Student: How does a binder grip a patch of β-strands and loops where greasy side chains sit among charges and backbone groups that need hydrogen bonds? That is the problem posed by ApaG, a Co2+/Mg2+ efflux protein from Deinococcus.

The target sequence is: MPRPAPPYQSAALPVRVTVHAQAHHLPQYSRPEGQCFAYVVRLENEDDQTWRLISRYWLITDSKGRCTEVEGEGVVGQQPLLAAGAVFVYDSFVTVPDAPARMAGHYIMENAWGERCQVEISAFRLVVDERLLN

The starting nanobody is: QVQLVESGGGMVQPGGSLRLSCAASGFTFGLYSMSWVRRAPGKGPEWVSTISAFTGTTDYADSVKGRFTISRDNAKNTLYLQMNSLKPEDTALYYCAKIDNSAGRGYDYWGQGTQVTVSS

Co-folded model of the target and the binder:
Amino acid sequence: MPRPAPPYQSAALPVRVTVHAQAHHLPQYSRPEGQCFAYVVRLENEDDQTWRLISRYWLITDSKGRCTEVEGEGVVGQQPLLAAGAVFVYDSFVTVPDAPARMAGHYIMENAWGERCQVEISAFRLVVDERLLN
Amino acid sequence: QVQLVESGGGMVQPGGSLRLSCAASGFTFGLYSMSWVRRAPGKGPEWVSTISAFTGTTDYADSVKGRFTISRDNAKNTLYLQMNSLKPEDTALYYCAKIDNSAGRGYDYWGQGTQVTVSS
């Protein structure tokens, strides 16, 4: 094999890493200019090989259709290594000018052979608690 | 202007205890996860402990687990590290580090550090 594989070469088996994310409104940190939400992410490696989280990508869409993109290495200062069956949980926050808003994205993961894959993050909503709005 | 000011370091004998403090200002402290990181002489930075912003979850490097306790007081904008059963290998400059965890980002600010020296 004379050529190196590209990062997202589709020769690998389907990757079984699942992502669940949930957001919570933080009224104490929210201002008229922007609404603040905590979100908790749970990654579970249901695959039989080890995957390292390399980078994250987020697309954040507010209620007026404004899009903000965020990308960078790792999450919360780490590139966690997920062995088979491992679970990794972290929390973070985001501020949006207008709610409700939507977050979706992906992680780039890498196995022991240097093969990379893209793990999708299903969209979740950033909503102000309706009971607090009356 | 973010400021992180560590204090509470000093010289102590093996088996002793110290409590480090980090006074934070210039940002909304309760939104951010916070870490302690140390740098021993001739070595690179070593992560010591993290306390999350929202879940209150704490995590520790294996080398300090059971001996060190991270905590925070959001009303006082202060991060703490209680260090017990100190060993000579704990000798290092200890930094308070702010994690910009907005959208899952990482470290963005560090204090000047407080020196901990463990020797007989």
């Amino acid at each position: 094999m004379p050529r190196p594989a590209p990062p997202y070469q589709s020769a690998a088996l389907p990757v079984r890493v699942t992502v669940h994310a949930q957001a919570h409104h933080l009224p104490q940190y929210s201002r008229p200019e922007g609404q603040c939400f905590a979100y908790v992410v749970r990654l579970e490696n249901e695959d039989d090989q080890t995957w390292r989280l390399i980078s994250r990508y987020w697309l954040i869409t507010d209620s007026k259709g404004r899009c903000t993109e965020v990308e960078g290495e790792g999450v919360v200062g780490q590139q966690p290594l997920l062995a088979a069956g491992a679970v990794f949980v972290y929390d973070s926050f985001v501020t949006v000018p207008d709610a409700p808003a939507r977050m979706a994205g992906h992680y780039i993961m890498e196995n022991a052979w240097g093969e990379r894959c893209q793990v999708e993050i299903s969209a979740f909503r950033l909503v102000v608690d309706e009971r607090l709005l009356n | 202007q973010v400021q992180l000011v560590e204090s509470g370091g000093g010289m102590v004998q093996p088996g002793g205890s110290l409590r480090l403090s980090c006074a934070a200002s210039g940002f909304t402290f309760g939104l951010y996860s916070m870490s302690w990181v140390r740098r021993a002489p001739g070595k690179g930075p070593e992560w010591v402990s993290t306390i999350s912003a929202f879940t209150g979850t704490t995590d520790y490097a294996d080398s300090v687990k059971g001996r060190f306790t991270i905590s925070r007081d959001n009303a006082k904008n202060t991060l703490y590290l209680q260090m017990n059963s100190l060993k000579p290998e704990d000798t290092a400059l200890y930094y308070c580090a702010k994690i910009d965890n907005s959208a899952g980002r990482g470290y963005d600010y560090w204090g000047q550090g407080t020196q901990v020296t463990v020797s007989s």

Tutor: All the structures and binding effects here come from calculation, not experiment. Numbering runs sequentially along each chain, with no antibody scheme. Initially, the binder's CDR1 loop rests on target Y29 and F93, CDR2 surrounds target D91, and CDR3 reaches target R56, V76, S92 and F93. Each step is compared with the parent, the best design so far.

Student: What does L31Y do in CDR1?

Tutor: Computed binding goes down sharply. The leucine lies against target Y29 and F93, whereas the tyrosine variant cannot be placed reliably. A larger, more polar side chain may fit poorly against those rings.

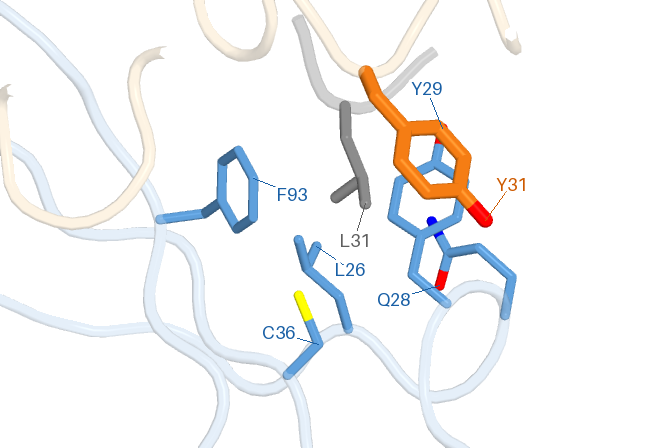
Binder mutation L31Y near target Y29 and F93, with the old side chain gray, the new one orange and target residues blue. These views use one predicted model apiece and draw its polar contacts as dashes; the text follows the consensus of the predictions, so the two can differ.

Student: And T55I in CDR2?

Tutor: Predicted affinity holds steady, so the parent stays. Isoleucine loses threonine's side-chain hydrogen bond to target D91 but keeps the backbone one and still touches V40 and D91. The hydroxyl seems dispensable.

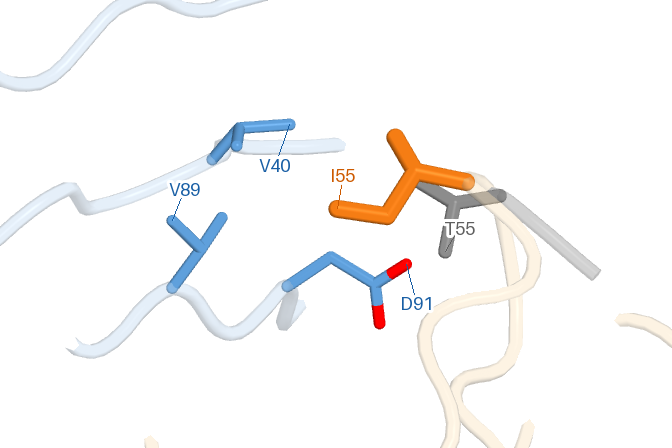
T55I beside target V40, V89 and D91.

Student: What about F54D next door?

Tutor: It brings a large predicted loss. Phenylalanine contacts target L26, A38, D91, S92 and F93; with aspartate, no dependable pose emerges. Removing the ring and putting a negative charge near D91 could both be costly.

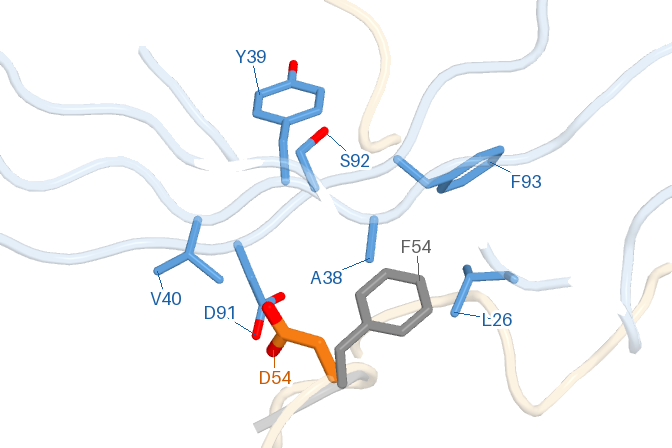
F54D laid onto the parent's pose, among target L26, A38, D91 and F93.

Student: How does L31G fare?

Tutor: The calculation strongly disfavors it. Glycine has no side chain to cover target Y29 and F93, and the variant's placement is uncertain. Together with L31Y, this suggests that the spot suits a medium-sized hydrophobic residue.

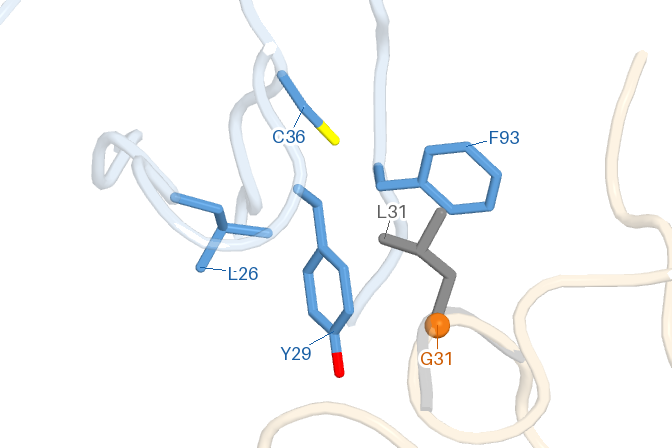
L31G laid onto the parent's pose, near target Y29 and F93.

Student: What happens with A103G in CDR3?

Tutor: Predicted affinity rises, and this becomes the parent. Alanine touches target V70 and makes backbone hydrogen bonds to R56, S92 and F93; glycine only grazes R56 and V70 through G72. However, binder G104 gains a backbone bond with target E71, and binder L31 reaches target C36. Glycine's flexibility may let the loop settle differently.

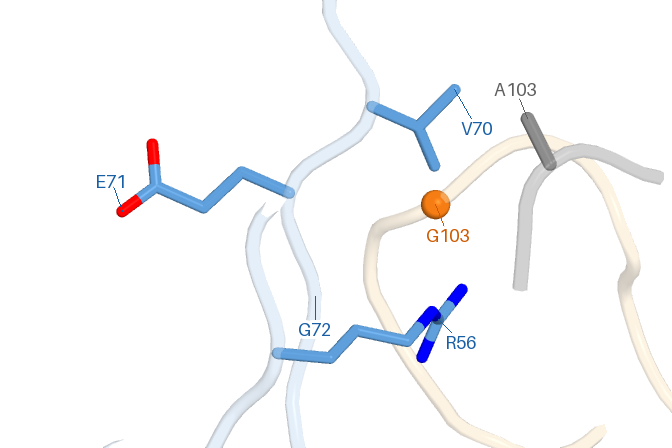
A103G near target R56, V70, E71 and G72, with the old binder laid onto the new pose.

Student: And T55I on this parent?

Tutor: Again computed binding is about level, and threonine stays. Isoleucine gives up the side-chain bond to target D91 and adds contact with Y90. Binder A53 gains a backbone bond to D91, while binder F54 trades target H24 and V40 for S92 and F93. These changes apparently cancel.

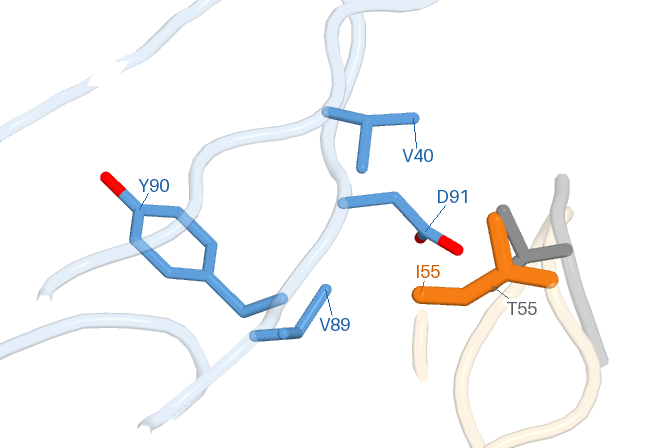
T55I beside target V40, Y90 and D91.

Student: What does T50Q do in CDR2?

Tutor: The calculation is indifferent, so it is not kept. Threonine hardly reaches target V76 and Q78, while glutamine hydrogen-bonds to Q78 and the backbone of V76. Binder G104 loses its bond with target E71, perhaps offsetting those additions.

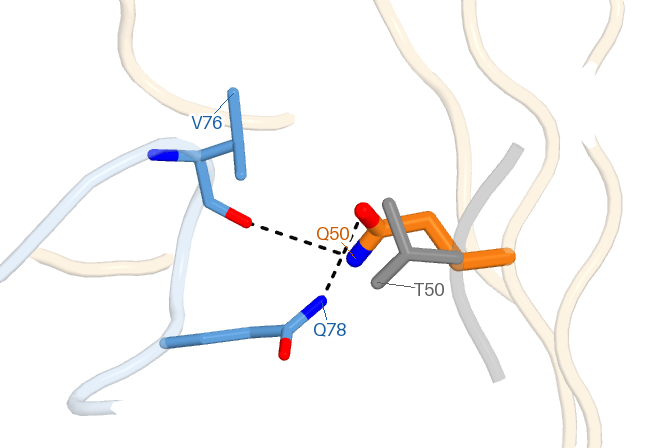
T50Q near target V76 and Q78.

Student: Back in CDR1, what about G30Y?

Tutor: Predicted affinity falls steeply. Glycine just brushes target Y29, and the tyrosine variant has no trustworthy pose to interpret. The loop may need glycine's small size or backbone freedom.

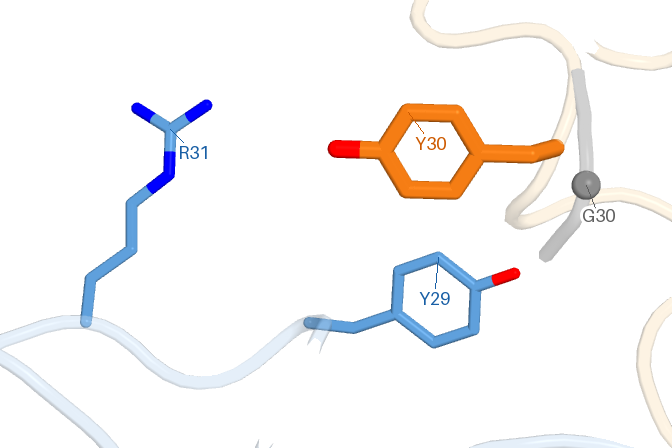
G30Y near target Y29 and R31.

Student: And S33I in the same loop?

Tutor: The modelled interface deteriorates. Serine lightly touches target V76 and D91, whereas isoleucine presses against V76. Some contacts appear elsewhere, but binder S52 loses its hydrogen bond to target D91, and binder W47 and F54 lose target Q78 and H24, respectively. The added bulk may displace its neighbors.

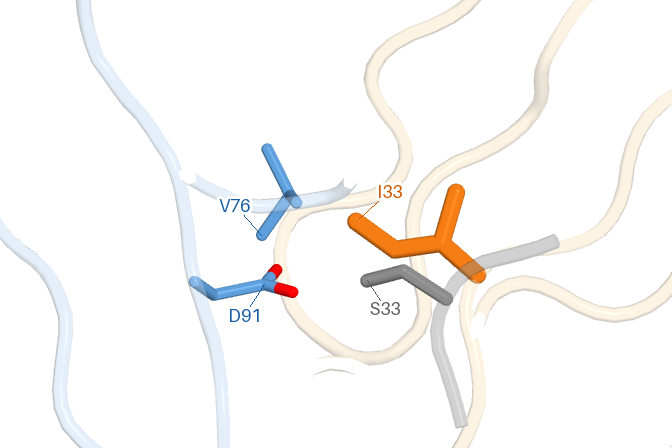
S33I beside target V76 and D91.

Student: How does G30L compare with the parent?

Tutor: Computed binding goes far down. Leucine does settle against target Y29, but binder L31 loses target C36. With two different replacements disfavored, glycine may be preserving the shape of CDR1.

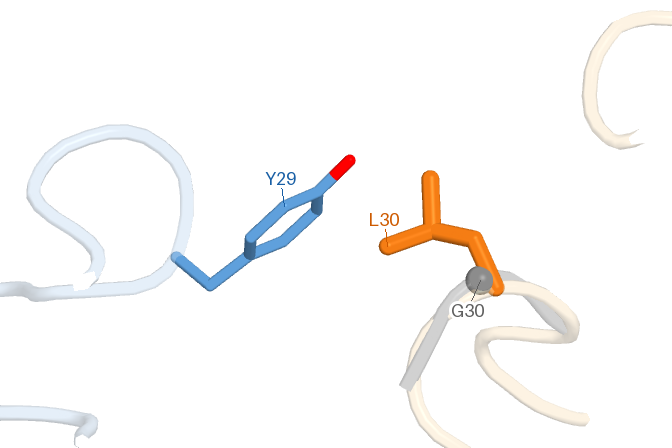
G30L beside target Y29.

Student: What comes of I99V in CDR3?

Tutor: It is a predicted gain and is carried forward alongside A103G. Isoleucine contacts target V76 and G77; valine, one carbon smaller, keeps only V76. It may fit more comfortably against that loop, though the contacts alone don't explain the gain.

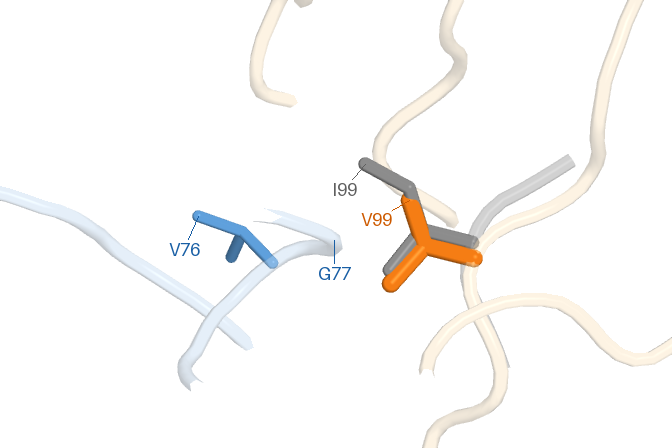
I99V against target V76 and G77.

Student: And S52T in CDR2?

Tutor: The modelled interface improves, and the parent takes this mutation too. Threonine keeps serine's hydrogen bond to target D91 and adds packing against Y90 and D91. Its extra methyl group probably fills space while the hydroxyl stays engaged.

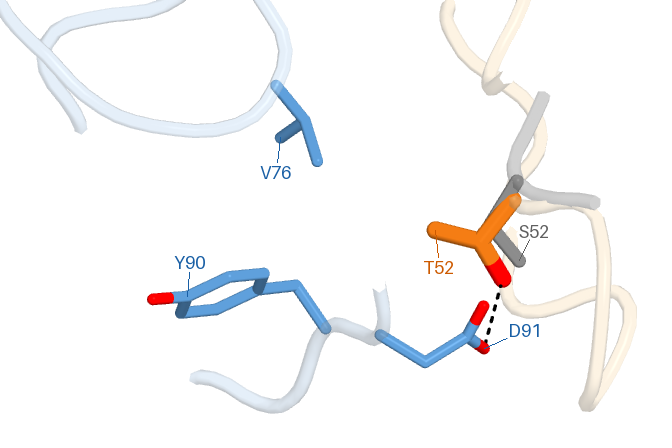
S52T near target V76, Y90 and D91.

Student: What does V99M do?

Tutor: The predicted loss is large. Methionine keeps target V76 and reaches G77, but binder N101 and Y107 lose their hydrogen bonds to the target backbone at F93 and G77, respectively. The longer chain may push CDR3 out of position.

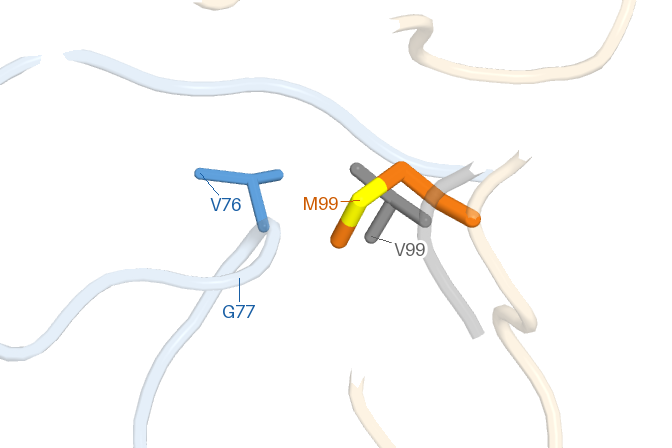
V99M against target V76 and G77.

Student: And V99Y?

Tutor: Predicted affinity falls, though less than with methionine, so valine stays. Tyrosine keeps target V76, adds G77, and hydrogen-bonds to R56 and the V76 backbone. Those bonds may partly repay the cost of its bulk.

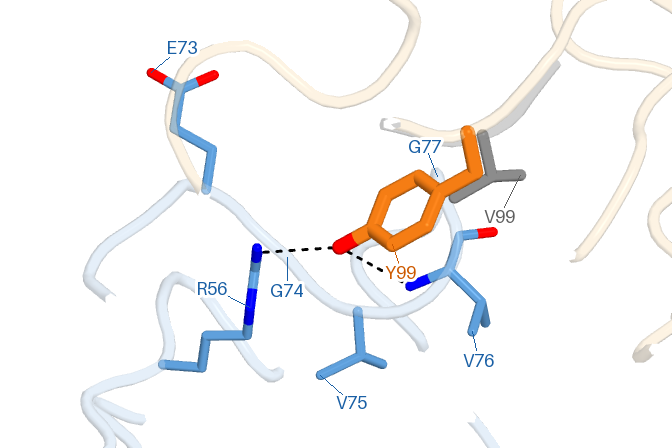
V99Y among target R56, V76 and G77.

Student: What about G106T, further along CDR3?

Tutor: This step leaves computed binding essentially unchanged, and the parent stands. Threonine rests on target G77, which glycine only skims, and binder T50 gains contact with target V76. The extra contact evidently adds little.

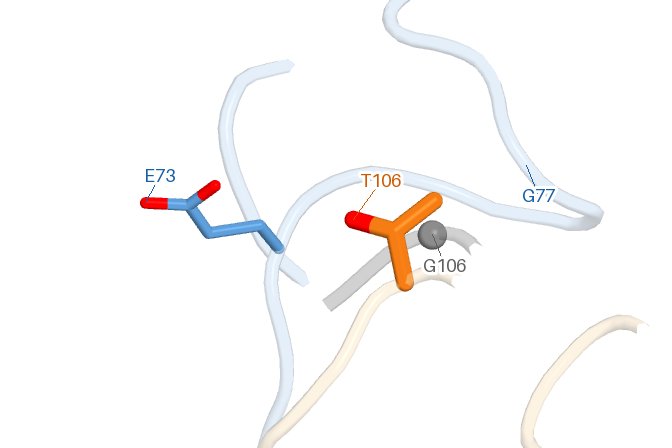
G106T near target E73 and G77.

Student: Which design comes out best overall?

Tutor: A103G+I99V+S52T, with predicted affinity far above the start and a confidently modelled interface.

Its sequence is: QVQLVESGGGMVQPGGSLRLSCAASGFTFGLYSMSWVRRAPGKGPEWVSTITAFTGTTDYADSVKGRFTISRDNAKNTLYLQMNSLKPEDTALYYCAKVDNSGGRGYDYWGQGTQVTVSS

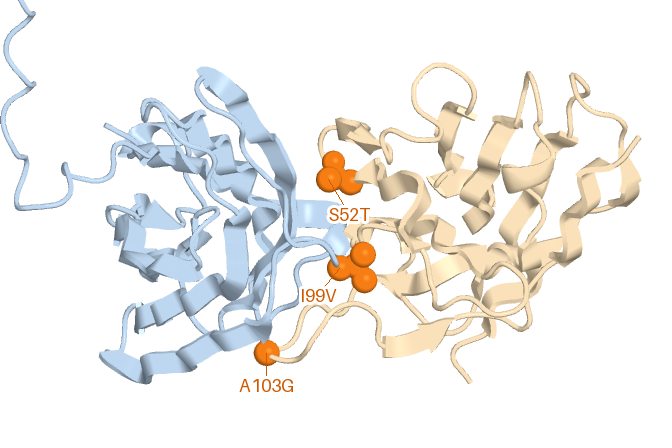
The whole final complex, with the target pale blue, the binder pale orange and the side chains that differ from the start as orange spheres.

Student: So what does this target want from a binder?

Tutor: The predictions favor two hydrophobic anchors on the binder: leucine at 31 against target Y29, C36 and F93, and phenylalanine at 54 over target H24, L26, A38 and V40. Target D91 takes hydrogen bonds from the CDR2 backbone and hydroxyls, with threonine preferred to serine at binder position 52, while 55 also accepts isoleucine. In CDR3, they favor compact valine at 99 against target V76 and glycine at 103, with binder N101 and Y107 bonding to the target backbone.

On the binder, they disfavor bulk at 30, 33 and 99, glycine or tyrosine at 31, and aspartate at 54. Added contacts often come at the expense of others, so the calculation favors small adjustments of fit around intact anchors.